Q: The target is the eukaryotic NHP2-like protein 1 homolog: MADSSNNEKAKPLADSKLTLTILDLIQQSNNLGQLKKGANECTKAVSRSTAEFVVLAADAEPLEILLHIPLLCEDKNIPYVFVSSKSELGRACDVSRPVVACAVTVDDKSQLKSQITNVKDSLDRLWIV

The starting binder is this nanobody: DVQLVESGGGLVQPGGSLRLSCAASGRTSSIYAMGWFRQAPGKEREFIGAILWSSGDTYYALSEKGRFTISRDNSKNTLYLQMNSLRPEDTAVYYCAALADIDGGSGGFEVYWGQGTLVTVSS

Predicted complex (target, then binder):
Amino acid sequence: MADSSNNEKAKPLADSKLTLTILDLIQQSNNLGQLKKGANECTKAVSRSTAEFVVLAADAEPLEILLHIPLLCEDKNIPYVFVSSKSELGRACDVSRPVVACAVTVDDKSQLKSQITNVKDSLDRLWIV
Amino acid sequence: DVQLVESGGGLVQPGGSLRLSCAASGRTSSIYAMGWFRQAPGKEREFIGAILWSSGDTYYALSEKGRFTISRDNSKNTLYLQMNSLRPEDTAVYYCAALADIDGGSGGFEVYWGQGTLVTVSS
């Protein structure tokens, strides 16, 4: 039975291995000041084209209130991906509450450039599915 | 905290129109977006559409084009759903939801729901 479950709307979903890589990169990005946290700040970063990529939580309830973010990312050609747990995303963002959206931001001088590029390449492969 | 109260539901004939309201109170300055959902008996909750509070930009579920319009009145902190050309399959409890930034932009969020208002479209 196919219905409007989060699985159908939360695409693309990172597998467990990619999720660990993304969450680690998010934590490092936060430590270097390259992270915008929350739906509002994430939306601003995407609108201003200052986001390298966006991470959303697939277990956000209601997920649909966040779905303007994927649409905006597609408009701006910014990669995005869902991870399964807003609690895990919150921990990676160093926030004491769940986080449903965040954006790793552009920094030409970043020590994380190769890691960000590797994640973005992985996200490009997910879009084919 | 944010409190949401829906109103405007009732019995309407097929082809009729109804306007639902959702009044927000409390920490309304924290509201990022508000939206409408509905749930018919025995079915999963269905997204109708939402509005970004500061910009007024709206977005709708692909299935809900043309008959329903979302708007807001900032001065009253009130969200509206205008429903036209109603059909019996629109019979449901309609819910308002708000997504709020509760940690001053640190990334934390909270979702608030109203109690729902019943819309019955009689055949």

A: Every structure and binding outcome here is a computed prediction, with no laboratory measurement behind it.

Q: Numbering each chain sequentially, what happens with threonine in place of the binder's Ile102 and proline in place of Ser106? Ile102 rests against the target's Arg97, while Ser106 grazes its Lys37 and Val95.

A: This variant comes out far behind the start in the prediction, with no reliable placement on the target. Proline may restrict the binder's CDR3 loop, though either edit could be responsible.

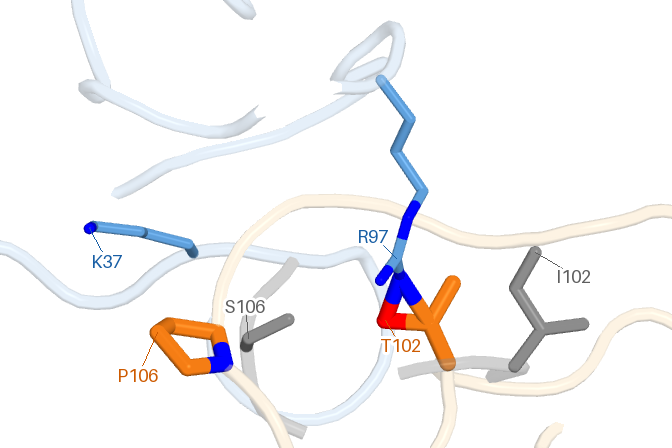
Proline in place of Ser106 and threonine in place of Ile102, with old side chains gray, new ones orange, and target Lys37 and Arg97 blue. Only one of the repeated predictions is pictured each time, with dashes for its possible hydrogen bonds; a bond that most other predictions lack is treated as absent in the text.

Q: What about asparagine in place of Ser30 and isoleucine in place of Leu52? Ser30, in CDR1, has no lasting contact, and Leu52, in CDR2, touches target His68.

A: The pair comes out far ahead in the prediction and becomes the current lead. Asn30 makes a backbone hydrogen bond to target Asn40, and Ile52 stays against His68. Among other shifts, binder Tyr32 trades target His68 for Ile69, and binder Leu99 reaches target Leu66. The loops may settle better, but neither edit can be credited alone.

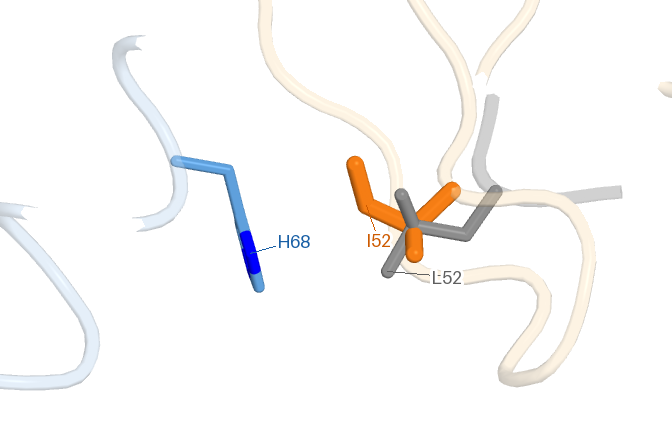
Isoleucine in place of Leu52, beside target His68.

Q: In CDR3, Asp101 lies against target Gly38, Ala39 and Asn40, hydrogen bonding to the latter two. Phe109 touches target Lys86, Pro98 and Val100, with a backbone hydrogen bond to Pro98. How do phenylalanine in place of Asp101 and alanine in place of Phe109 fare?

A: They come out far behind the current lead in the prediction. No dependable complex emerges. Phenylalanine cannot make aspartate's side-chain hydrogen bonds and alanine offers little packing surface, so both may hurt.

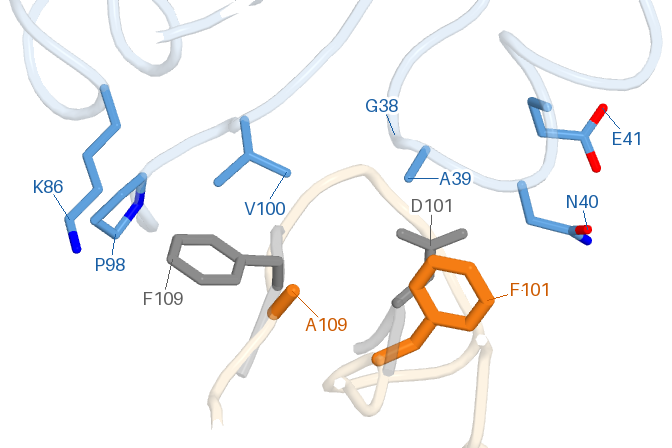
Phenylalanine in place of Asp101 and alanine in place of Phe109, near target Ala39, Asn40, Pro98 and Val100.

Q: And tyrosine in place of Asp101, the partner of target Ala39 and Asn40, with valine in place of the lightly touching Ser106?

A: In the prediction, this variant comes out far behind, and its position is uncertain. A bulky ring probably fits poorly where a small carboxylate meets the target's backbone.

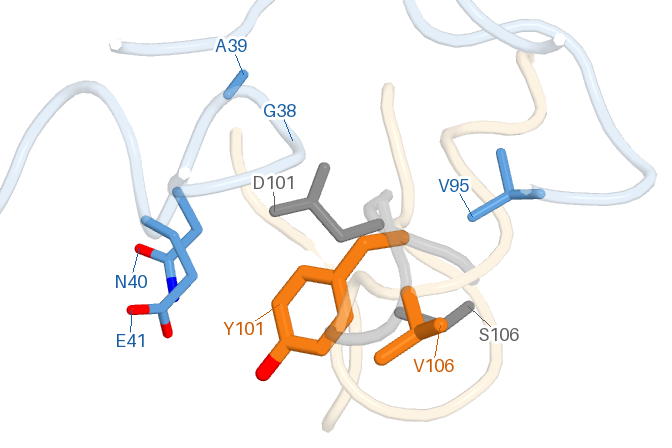
Tyrosine in place of Asp101 and valine in place of Ser106, near target Ala39, Asn40 and Val95.

Q: Binder Ala97 brushes target Ile65, and Phe109 spans target Lys86, Pro98 and Val100. What does valine in place of each do?

A: That comes out ahead in the prediction, so both edits join the current lead. Val97 reaches target Pro62, while Val109 loses Lys86 but keeps the other contacts, including the backbone hydrogen bond. Binder Phe37 also regains a contact with target Glu64. Extra nonpolar packing may explain the gain, and position 109 appears not to need a ring.

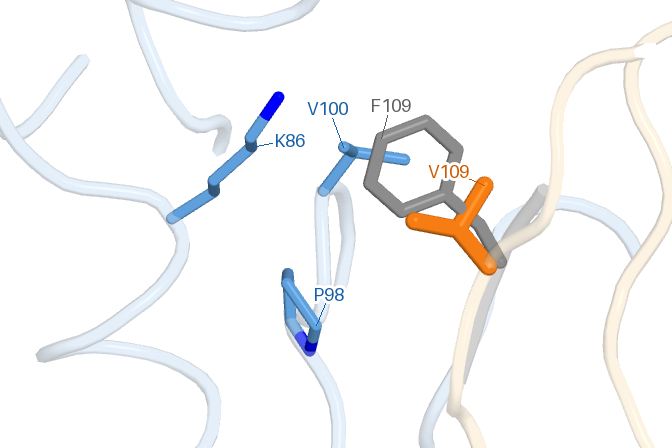
Valine in place of Phe109, with target Lys86, Pro98 and Val100.

Q: What of serine in place of Ile52, which touches target His68, and arginine in place of Asp101, which bonds to target Ala39 and Asn40?

A: Together they come out far behind in the prediction, without a trustworthy docking. Arginine is longer than aspartate and oppositely charged, while serine gives up nonpolar surface. Either could unsettle the interface.

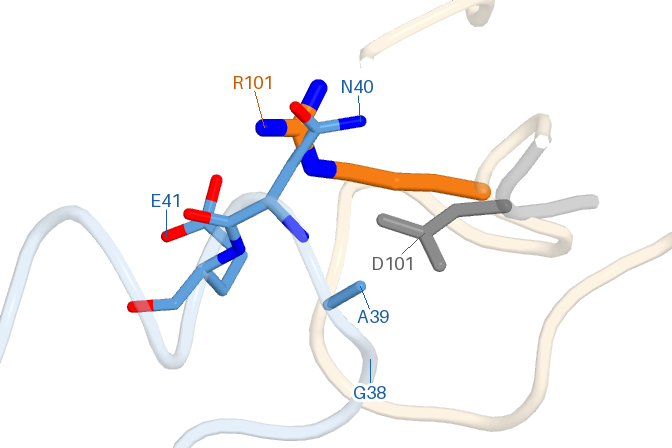
Arginine in place of Asp101, overlaid on the earlier design's pose near target Gly38 through Glu41.

Q: Suppose the binder has glutamine in place of Leu99 and tyrosine in place of Ser106. Leu99 meets target Ile65 and Leu66, and Ser106 skims target Lys37 and Val95.

A: The prediction puts this variant about level, and the current lead stays. Gln99 keeps Ile65 but loses Leu66, and Tyr106 hardly engages the target. Both positions seem to allow some variation.

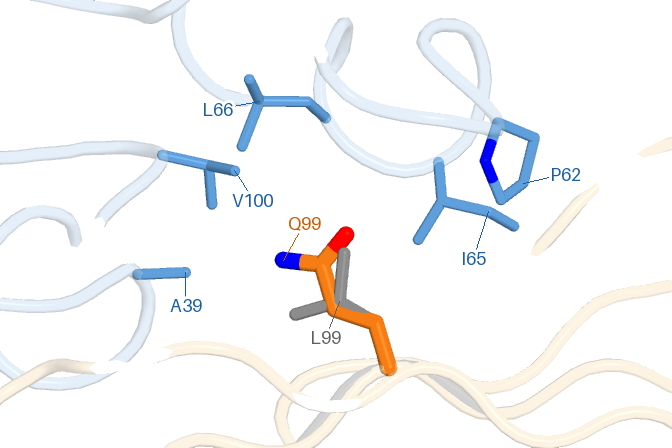
Glutamine in place of Leu99, near target Pro62, Ile65 and Leu66.

Q: How about phenylalanine in place of Tyr59 and glycine in place of Ile102? Tyr59, in CDR2, lies against target Ile65 and His68 and hydrogen bonds to the backbone of Glu64 and Ile65. Ile102 touches target Arg97.

A: This variant comes out ahead in the prediction and takes over as the current lead. Phe59 keeps the packing without the hydrogen bonds, and Gly102 makes no consistent contact. The contacts alone do not explain the gain, though glycine might let CDR3 relax.

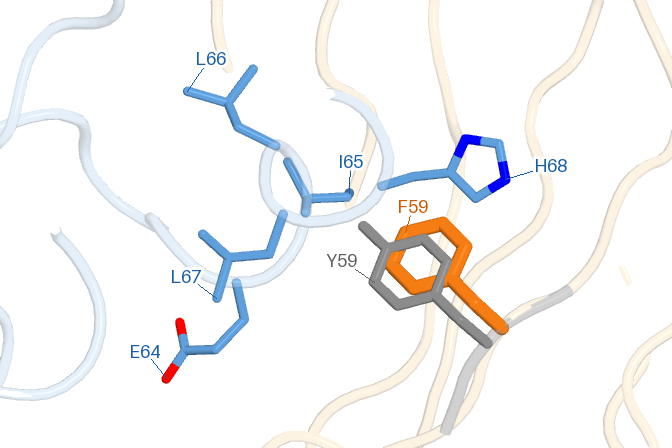
Phenylalanine in place of Tyr59, beside target Glu64, Ile65 and His68.

Q: With Phe59 on target Ile65 and His68, and Val109 on target Pro98 and Val100, what follows from lysine in place of Phe59 and methionine in place of Val109?

A: The result comes out far behind in the prediction. Lys59 only brushes target Glu64 and Leu67. Met109 keeps the backbone hydrogen bond and touches target Ala39 and Val100. Binder Val97 and Trp113 lose target Pro62, and binder Phe37 loses Glu64. Removing the ring plausibly loosens this whole patch, though methionine may contribute.

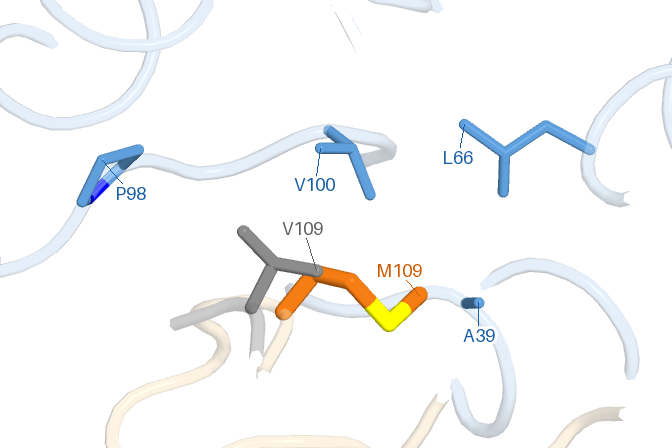
Methionine in place of Val109, among target Ala39, Leu66, Pro98 and Val100.

Q: What about valine in place of Gly35, which grazes target Ile65 from CDR1, and threonine in place of Asp101, which bonds to target Ala39 and Asn40?

A: These come out far behind in the prediction, with no convincing arrangement of the two chains. Threonine is polar but probably cannot reproduce the carboxylate's hydrogen bonds, and valine may crowd its neighbours.

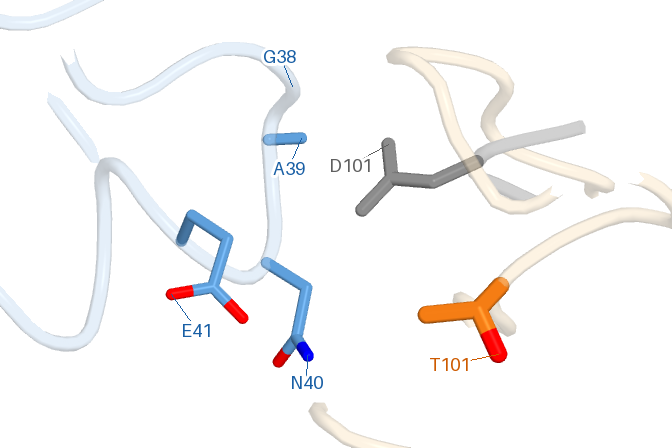
Threonine in place of Asp101, near target Gly38 through Glu41.

Q: In CDR1, Asn30 has its backbone hydrogen bond to target Asn40, and Tyr32 covers target Ala39, Asn40 and Ile69. How do tyrosine in place of Asn30 and glutamine in place of Tyr32 compare?

A: Against the current lead, they come out far behind in the prediction. Tyr30 holds no stable contact, and Gln32 bonds to the backbone of Ala39 and Asn40 but misses Ile69. Binder Asp101 loses target Gly38 and its bond to Ala39, and binder Leu99 loses target Leu66. The new hydrogen bonds apparently fail to repay that disruption.

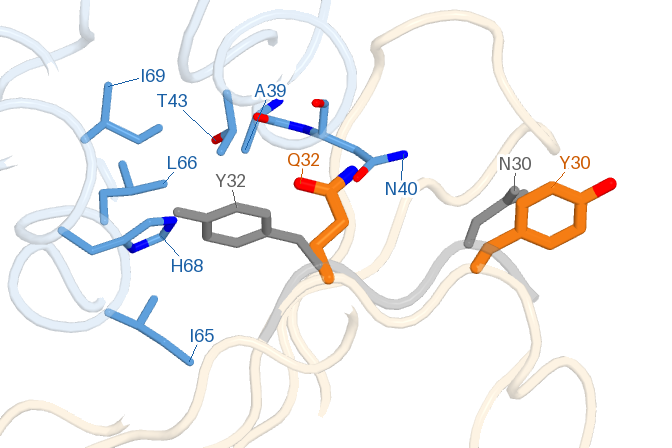
Glutamine in place of Tyr32 and tyrosine in place of Asn30, near target Ala39, Asn40 and Ile69.

Q: And tyrosine in place of Phe59, with leucine in place of Glu110? Phe59 touches target Ile65 and His68, and Glu110, in CDR3, forms a salt bridge with target Arg97.

A: They come out roughly even in the prediction, and neither is kept. Tyr59 retains only His68, while Leu110 leans on Arg97. Packing along arginine's long side chain may partly replace the salt bridge.

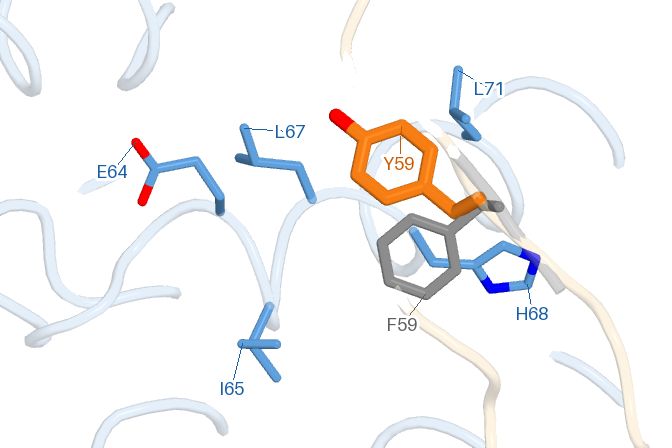
Tyrosine in place of Phe59, beside target Glu64, Ile65 and His68.

Q: What if tyrosine in place of Phe59, on that same helix, comes with alanine in place of Asp101, the partner of target Ala39 and Asn40?

A: Then the variant comes out far behind in the prediction and cannot be placed reliably. Since the previous variant tolerates Tyr59, losing aspartate's hydrogen bonds is the likelier cause.

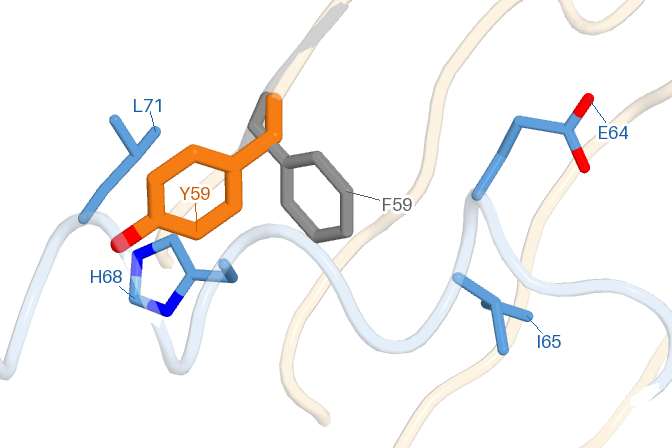
Tyrosine in place of Phe59, overlaid on the earlier design's pose near target Ile65 and His68.

Q: How does phenylalanine in place of Tyr32 combine with tyrosine in place of Phe59? Tyr32 touches target Ala39, Asn40 and Ile69, and Phe59 touches target Ile65 and His68.

A: The combination comes out behind in the prediction. Phe32 keeps those contacts and adds target Thr43, but Tyr59 merely skims target Glu64, Leu67 and Leu71. Poorer packing at position 59 may be the cost, though the edits cannot be separated.

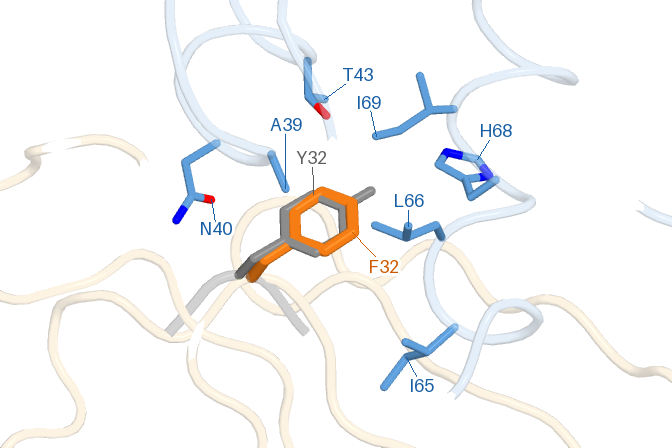
Phenylalanine in place of Tyr32, near target Ala39, Asn40, Thr43 and Ile69.

Q: What about glutamate in place of Asp57, which touches target His68 from CDR2, and glycine in place of Ser106, which brushes target Lys37 and Val95?

A: In the prediction they come out about level, leaving the current lead unchanged. Glu57 adds a hydrogen bond to His68, and Gly106 stays peripheral. Competition with water may make that extra bond worth little.

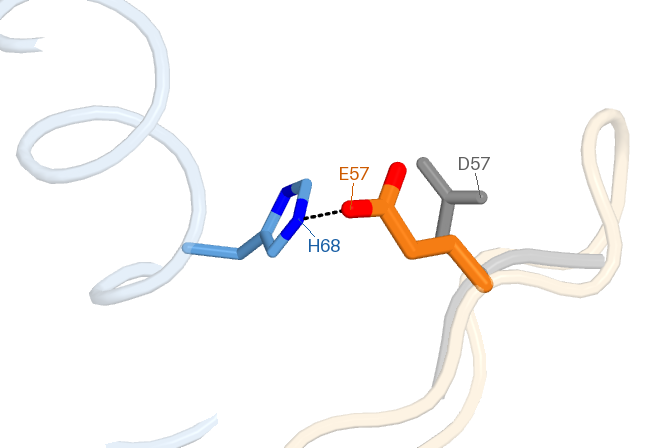
Glutamate in place of Asp57, beside target His68.

Q: Which variant is best overall?

A: The one carrying Asn30, Ile52, Phe59, Val97, Gly102 and Val109 comes out far ahead of the start in the prediction, with a confidently modelled interface. Its sequence is: DVQLVESGGGLVQPGGSLRLSCAASGRTSNIYAMGWFRQAPGKEREFIGAIIWSSGDTFYALSEKGRFTISRDNSKNTLYLQMNSLRPEDTAVYYCVALADGDGGSGGVEVYWGQGTLVTVSS

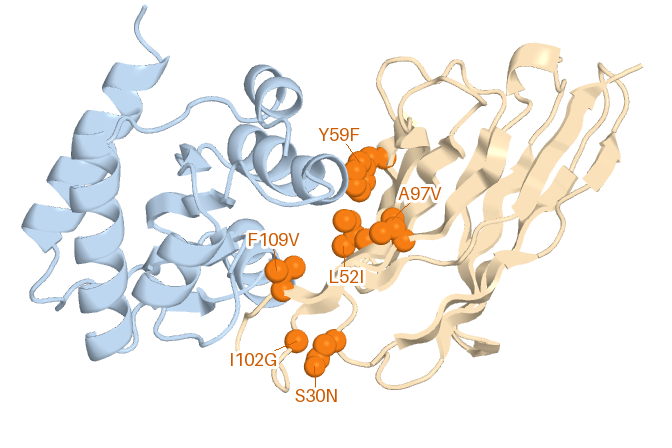
The final complex, with the target pale blue, the binder pale orange, and side chains that differ from the start as orange spheres.

Q: What does this target want from a binder?

A: The predictions favor aspartate at binder position 101, hydrogen bonding to target Ala39 and Asn40, with Tyr32 and Asn30 alongside. Every variant replacing Asp101 falls far behind, although each carries a second edit.

They also favor nonpolar side chains along the target's stretch from Pro62 to His68: Phe59, Ile52, Val97 and Leu99, supported by Val111 and the framework's Phe37, Phe47 and Trp113. Valine suffices at binder position 109, whose backbone pairs with target Pro98. Positions 57, 99, 106 and 110 appear more forgiving.

The predictions argue against replacing Asp101, putting flexible polar side chains in place of the rings at 32 and 59, and possibly stiffening CDR3 with proline.